The target is a bacterial VapC family toxin from a type II toxin-antitoxin system.

Target sequence: MSAPSNPQGSVVIDANVLIAICSKKAGRHIKAEDRLKHYGQQGWHLYAPGVIVAETLYVLCGKYQNGLLTSSEHTTAIQTFQIYMGTINMAPSGDGALIKRAEEIRSGYGCSRSADSIYLALAEELLKSGPGELLTFDQDLQKQAAKNAPTVAIHLLT

Starting minibinder sequence: MSDEELRFEILDAIDEALYHYYFKGASDEEAVEALLDALSEDPRAERYAEDAAEIIAENLEDERSRREFLRIFEEVKRRLARR

Every structure and binding outcome described here comes from computational prediction, not from measurement.

The first mutant, I56S, is evaluated against the starting design as the reference, and the predicted effect on binding is unfavorable. Ile56, in the binder's third helix, only grazes the target's Asn66, yet with serine there the complex has no reliable predicted arrangement. So light a contact hardly explains that. The isoleucine may help hold the binder's own helices together, a job that a small polar side chain would do poorly.

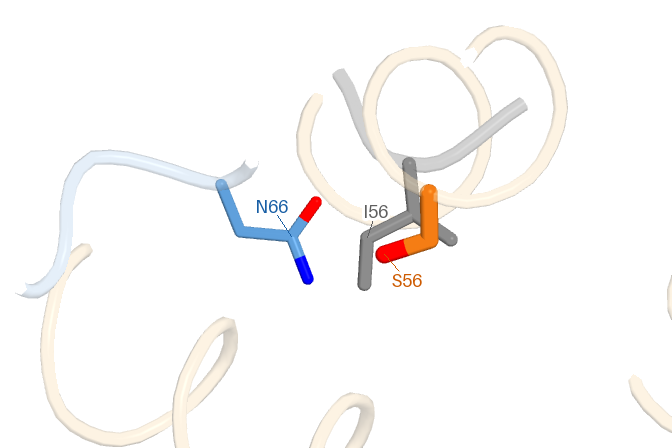
I56S near the target's Asn66, with the old side chain in gray, the new one in orange and target residues in blue. Each close-up shows one of several predicted models, with close polar atoms joined by dashes; only those that persist from model to model count as bonds in the text.

F23K is worth a look, because it is predicted to impair binding. Phe23, in the binder's first helix, rests against the target's Val51, Ala54, Glu55 and Tyr58, and the lysine mutant cannot be placed on the target with confidence. Although Glu55 might seem to invite a positive charge, this largely nonpolar patch probably suits a broad aromatic ring better.

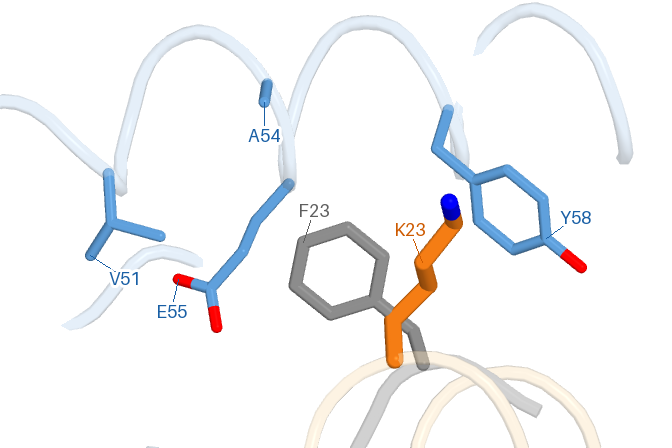
F23K with the target's Val51, Ala54, Glu55 and Tyr58.

In our computational screen, L11F is predicted to weaken binding sharply. Leu11, also in the first helix, makes a hydrophobic contact with the target's Leu68, while phenylalanine leaves the binding mode uncertain. Both side chains are nonpolar, so shape is the likely issue: a rigid ring may not fit where the branched leucine does.

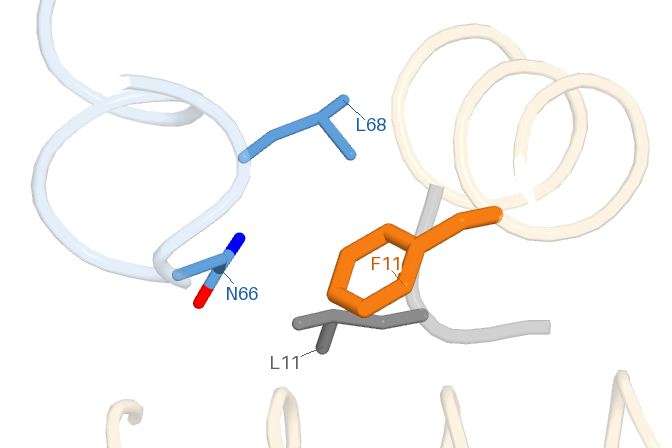
L11F beside the target's Asn66 and Leu68.

For L18Y, the predicted call is neutral. Leu18 in the first helix has no lasting contact with the target, and tyrosine only brushes the target's Tyr58. The extra reach seems to buy little, and the starting design remains the reference.

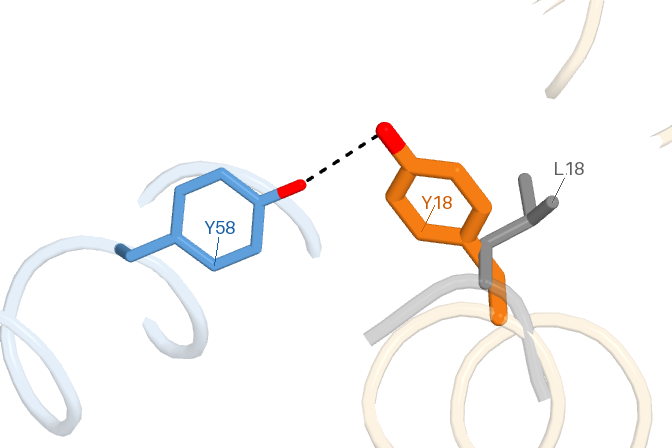
L18Y near the target's Tyr58.

I55A deserves a look, as it is expected to impair binding. Ile55 in the binder's third helix leans on the target's Asn66, and alanine makes no consistent contact. A lone methyl group is probably too short to cover that surface.

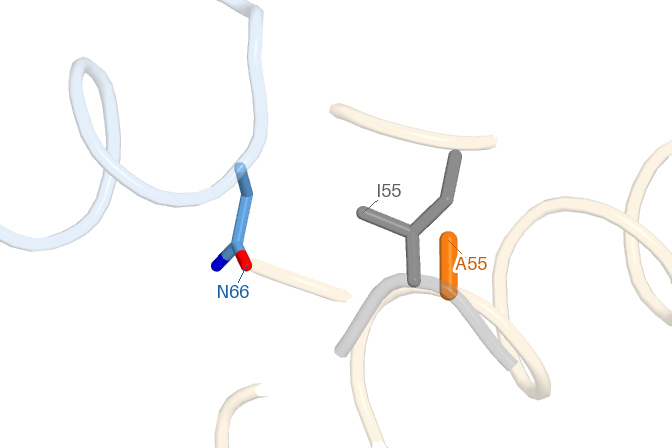
I55A beside the target's Asn66.

The screen predicts that D15T strengthens binding. Asp15, in the middle of the first helix, forms a salt bridge with the target's Lys63, hydrogen-bonds to Asn66 and touches Leu68. Threonine gives up the salt bridge but keeps the hydrogen bond, and it nestles against Gly62, Lys63 and Leu68. Meanwhile the binder's Glu16 gains close contact and a salt bridge with Lys63. Threonine's compact mix of methyl and hydroxyl groups appears to suit this partly nonpolar spot while its neighbor handles the charge. This mutant becomes the reference.

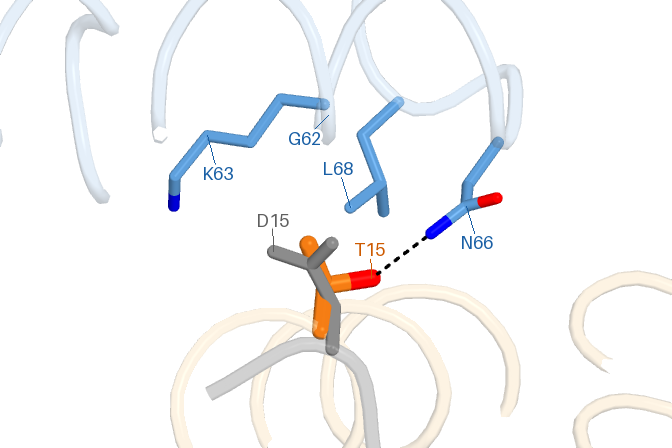
D15T among the target's Gly62, Lys63, Asn66 and Leu68.

D12E is evaluated next, and the prediction is strongly unfavorable. Asp12 in the first helix forms salt bridges with the target's Lys25 and Lys63 and lies against Leu68. Glutamate keeps all of this and adds contact with Lys25, but the neighbors suffer. The binder's Thr15 and Glu16 no longer fit snugly against Lys63, and Glu16 loses a salt bridge to Lys25. An extra methylene seems enough to disturb this charged cluster.

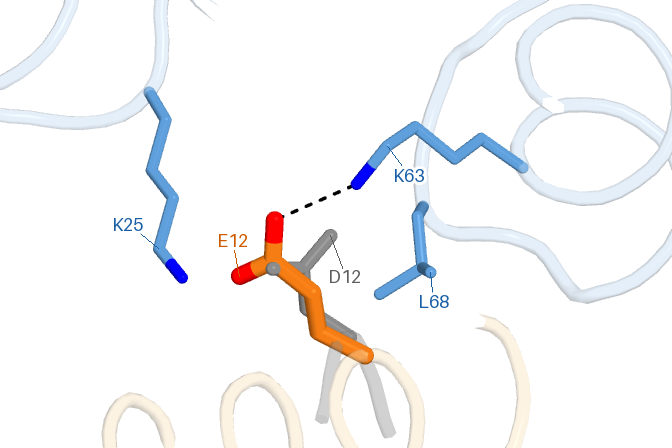
D12E with the target's Lys25, Lys63 and Leu68.

D12S merits attention, because it is predicted to impair binding severely. Serine is short but cannot replace aspartate's salt bridges to the target's lysines, and no dependable model of the complex emerges. Together with the glutamate result, this suggests that the position needs both a negative charge and a short reach.

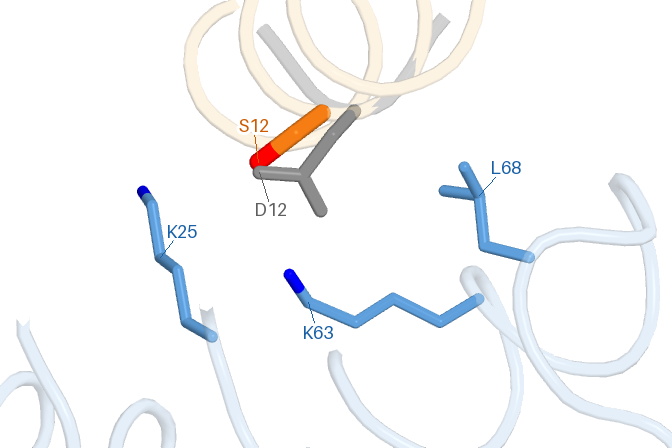
D12S laid onto the earlier design's pose, with the target's Lys25, Lys63 and Leu68.

In the screen, I56F is predicted to weaken binding considerably. Like isoleucine, phenylalanine only skims the target's Asn66, so the differences lie elsewhere. The binder's Lys24 gains contact with the target's Ala115, but Thr15 comes away from the target's Leu68, and Asn59 loses a backbone hydrogen bond to the target's Gln65. The ring may shift the binder's helices. With serine also faring worse, a medium-sized hydrophobic residue looks like the best fit.

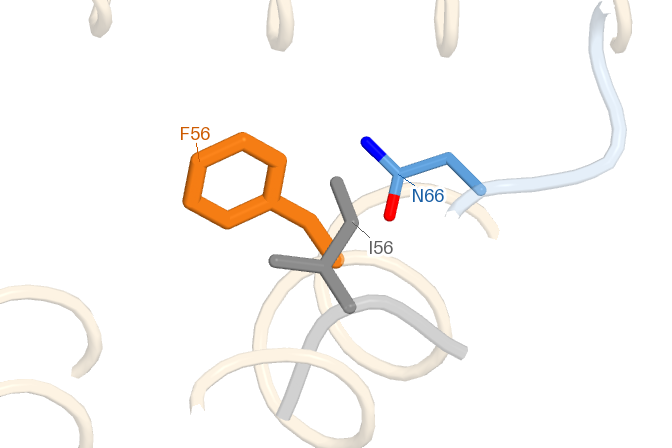
I56F near the target's Asn66.

The computed verdict on T15Q is unfavorable. Glutamine still touches the target's Gly62 and Leu68, but it lacks threonine's hydrogen bond to Asn66 and its contact with Lys63. The binder's Glu16 also loses its hold on Lys63, salt bridge included. Removing aspartate's charge is evidently not enough here, and threonine's compact shape probably matters too.

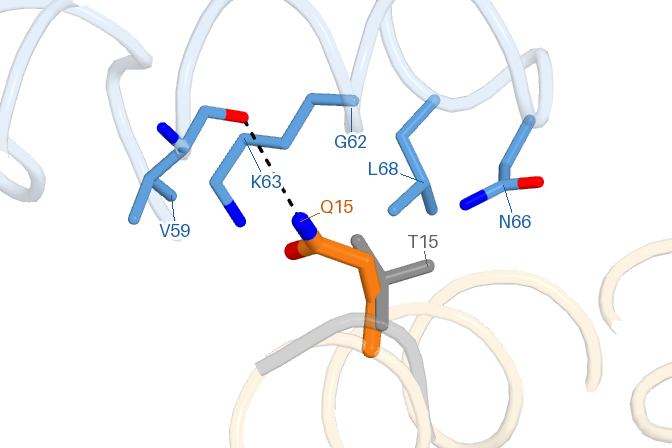
T15Q among the target's Val59, Gly62, Lys63, Asn66 and Leu68.

F8Y is worth examining, because it is predicted to improve binding. Phe8, early in the first helix, lies against the target's Leu68. Tyrosine preserves that contact and adds a hydrogen bond to the backbone of the same residue. The likely benefit is a new polar anchor with no loss of nonpolar contact. F8Y joins D15T in the reference.

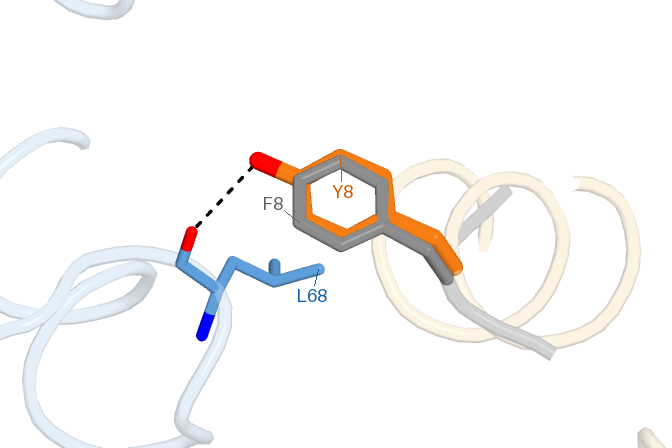
F8Y beside the target's Leu68.

Our screen predicts weaker binding for I55H. Histidine keeps isoleucine's contact with the target's Asn66 and hydrogen-bonds to its backbone, and the binder's Ile56 settles against Asn66 as well. Farther away, the binder's His20 loses its hydrogen bond to the target's Arg113. These changes don't clearly explain the outcome, though the alanine and histidine results both fit a preference for a bulky aliphatic side chain.

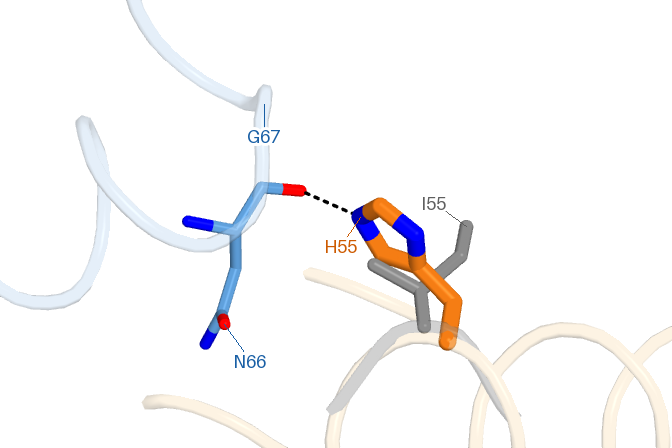
I55H with the target's Asn66 and Gly67.

When E16D is evaluated, the predicted call is unfavorable. Glu16 in the first helix forms salt bridges with the target's Lys25 and Lys63 and runs alongside Lys63, whereas aspartate keeps no regular contact. Other links go too: binder Thr15 to target Lys63, binder His20 to target Arg113, and binder Ile55 to target Asn66. The charge is unchanged, so aspartate probably just falls short of the lysines.

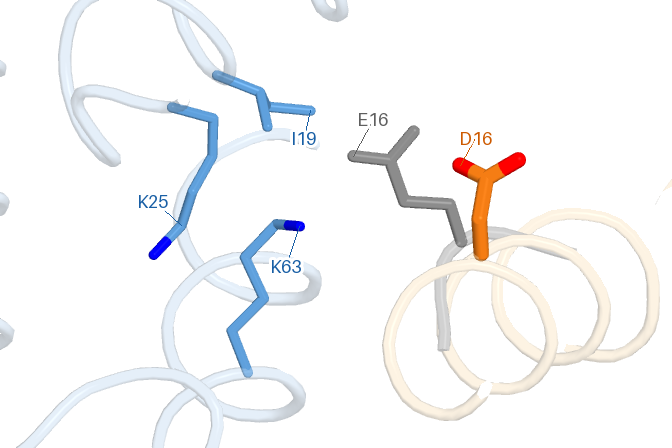
E16D with the target's Ile19, Lys25 and Lys63.

Y22F is worth a look, since it is expected to improve binding. Tyr22 in the first helix makes only glancing contact with the target's Tyr58, and so does phenylalanine. The one other change is the loss of the hydrogen bond from the binder's His20 to the target's Arg113, so the contacts do not account for the gain. Y22F is carried into the reference alongside F8Y/D15T.

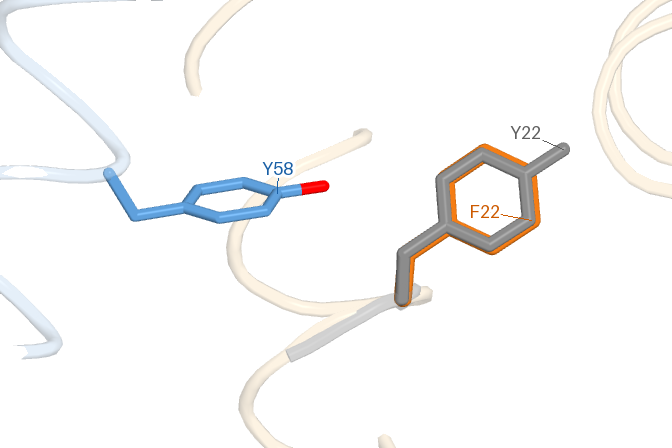
Y22F near the target's Tyr58.

In our computational screen, E16L is predicted to weaken binding. Leucine only grazes the target's Val59 and Lys63, and it cannot form glutamate's salt bridges with Lys25 and Lys63. Aspartate offers charge without length and leucine offers bulk without charge, so this position seems to need a long acidic side chain.

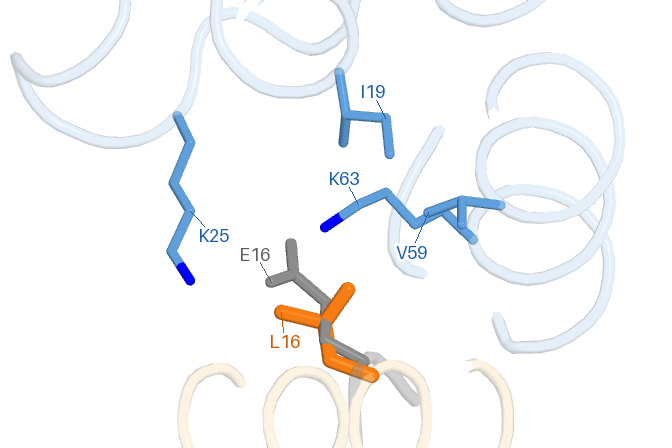
E16L with the target's Ile19, Lys25, Val59 and Lys63.

For L11E, the computed call is strongly unfavorable. Leu11 now touches the target's Asn66 as well as Leu68, and glutamate does the same. The binder's Lys24 and Ile56 gain contacts with the target's Ala115 and Asn66, respectively. However, the binder's Tyr8 loses its hydrogen bond to the Leu68 backbone, Thr15 leaves Leu68, and Glu16 sits less closely against the target's Lys63. A carboxylate is probably costly beside a nonpolar side chain, and the earlier phenylalanine result suggests that leucine's shape counts along with its hydrophobicity.

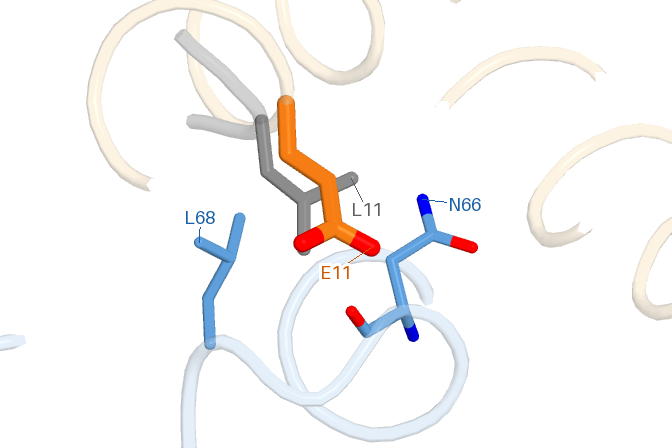
L11E beside the target's Asn66 and Leu68.

D12E gets another look, now on the F8Y/D15T/Y22F reference, and is again predicted to impair binding severely. As before, glutamate retains the salt bridges to the target's Lys25 and Lys63 and the contact with Leu68, while the binder's Thr15 and Glu16 lose their close fit against Lys63. This time the binder's Tyr19 also parts from the target's Ile19. The repeat supports the idea that a longer acid keeps its own partners at its neighbors' expense.

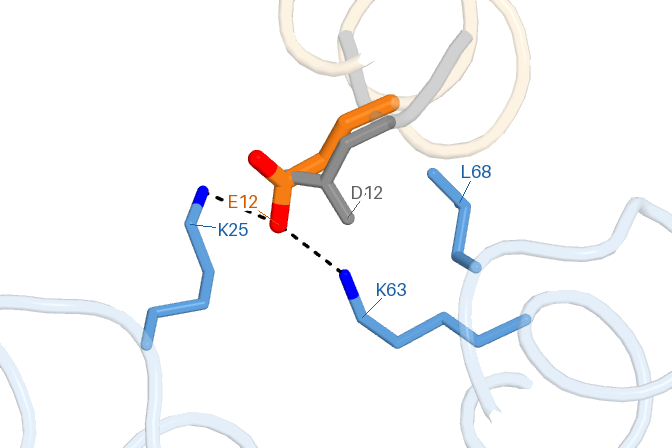
D12E in the updated binder, with the target's Lys25, Lys63 and Leu68.

The screen predicts that H20Y strengthens binding. In the current reference, His20 in the first helix has only faint contact with the target's Arg113 and Asp138. Tyrosine lies against Arg113 and hydrogen-bonds to the target's Asn16, and the binder's Ala26, in the loop after the helix, also comes to rest on Arg113. The longer aromatic side chain seems able to cover the arginine while delivering a hydroxyl to Asn16. This mutant becomes the reference.

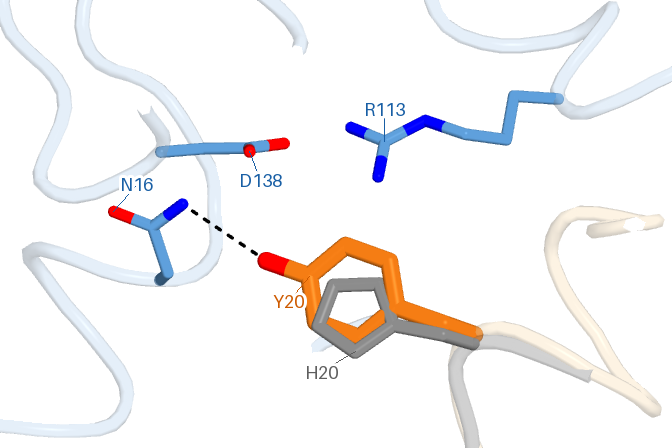
H20Y with the target's Asn16, Arg113 and Asp138.

The best design overall is F8Y/D15T/H20Y/Y22F, which has a confidently modelled interface and is predicted to bind far better than the starting design.

Final sequence: MSDEELRYEILDAITEALYYYFFKGASDEEAVEALLDALSEDPRAERYAEDAAEIIAENLEDERSRREFLRIFEEVKRRLARR

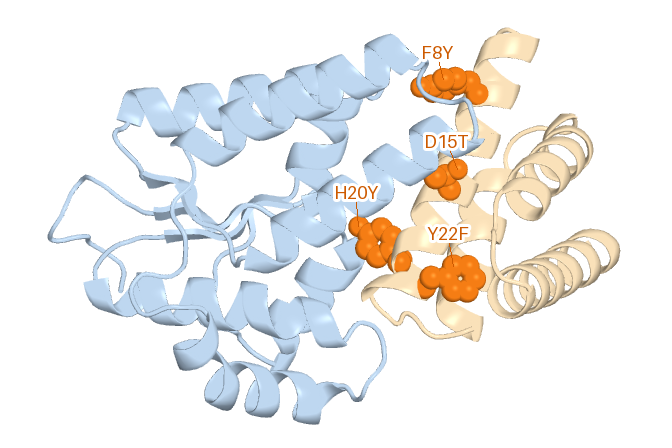
The final complex, with the target in pale blue, the binder in pale orange and the side chains that differ from the start as orange spheres.

For this target, the predictions favor a binder whose first helix carries most of the interface. Around the target's Leu68 and Asn66, they favor tyrosine at binder position 8 to reach the backbone, leucine at 11 for nonpolar contact, and a compact threonine at 15. The target's Lys25 and Lys63 call for acids of particular lengths, aspartate at binder position 12 and glutamate at 16. Farther along, the predictions favor aromatic rings: the binder's Phe23 against the target's Ala54, Glu55 and Tyr58, and its Tyr20 against Arg113 and Asn16. Phenylalanine is preferred to tyrosine at 22 for unclear reasons, and isoleucine is the best residue tried at both 55 and 56.

Other contacts in the final model are untested by mutation. The binder's Tyr19 lies against the target's Ile19, Tyr58 and Val59 and hydrogen-bonds to Glu55, while its Lys24 forms salt bridges with Glu55 and Asp116. The binder's Gly25, Ser27 and Glu30 hydrogen-bond to the target loop containing Ser112 and Arg113, and its Asn59 to the target's Gln65 and Asn66.

The predictions argue against putting a charge at binder position 11 or 23, putting phenylalanine at 11 or 56, shrinking either isoleucine, or placing histidine at 55 or glutamine at 15. They also disfavor removing or resizing the acids at 12 and 16, where keeping the charge is not enough to preserve predicted binding.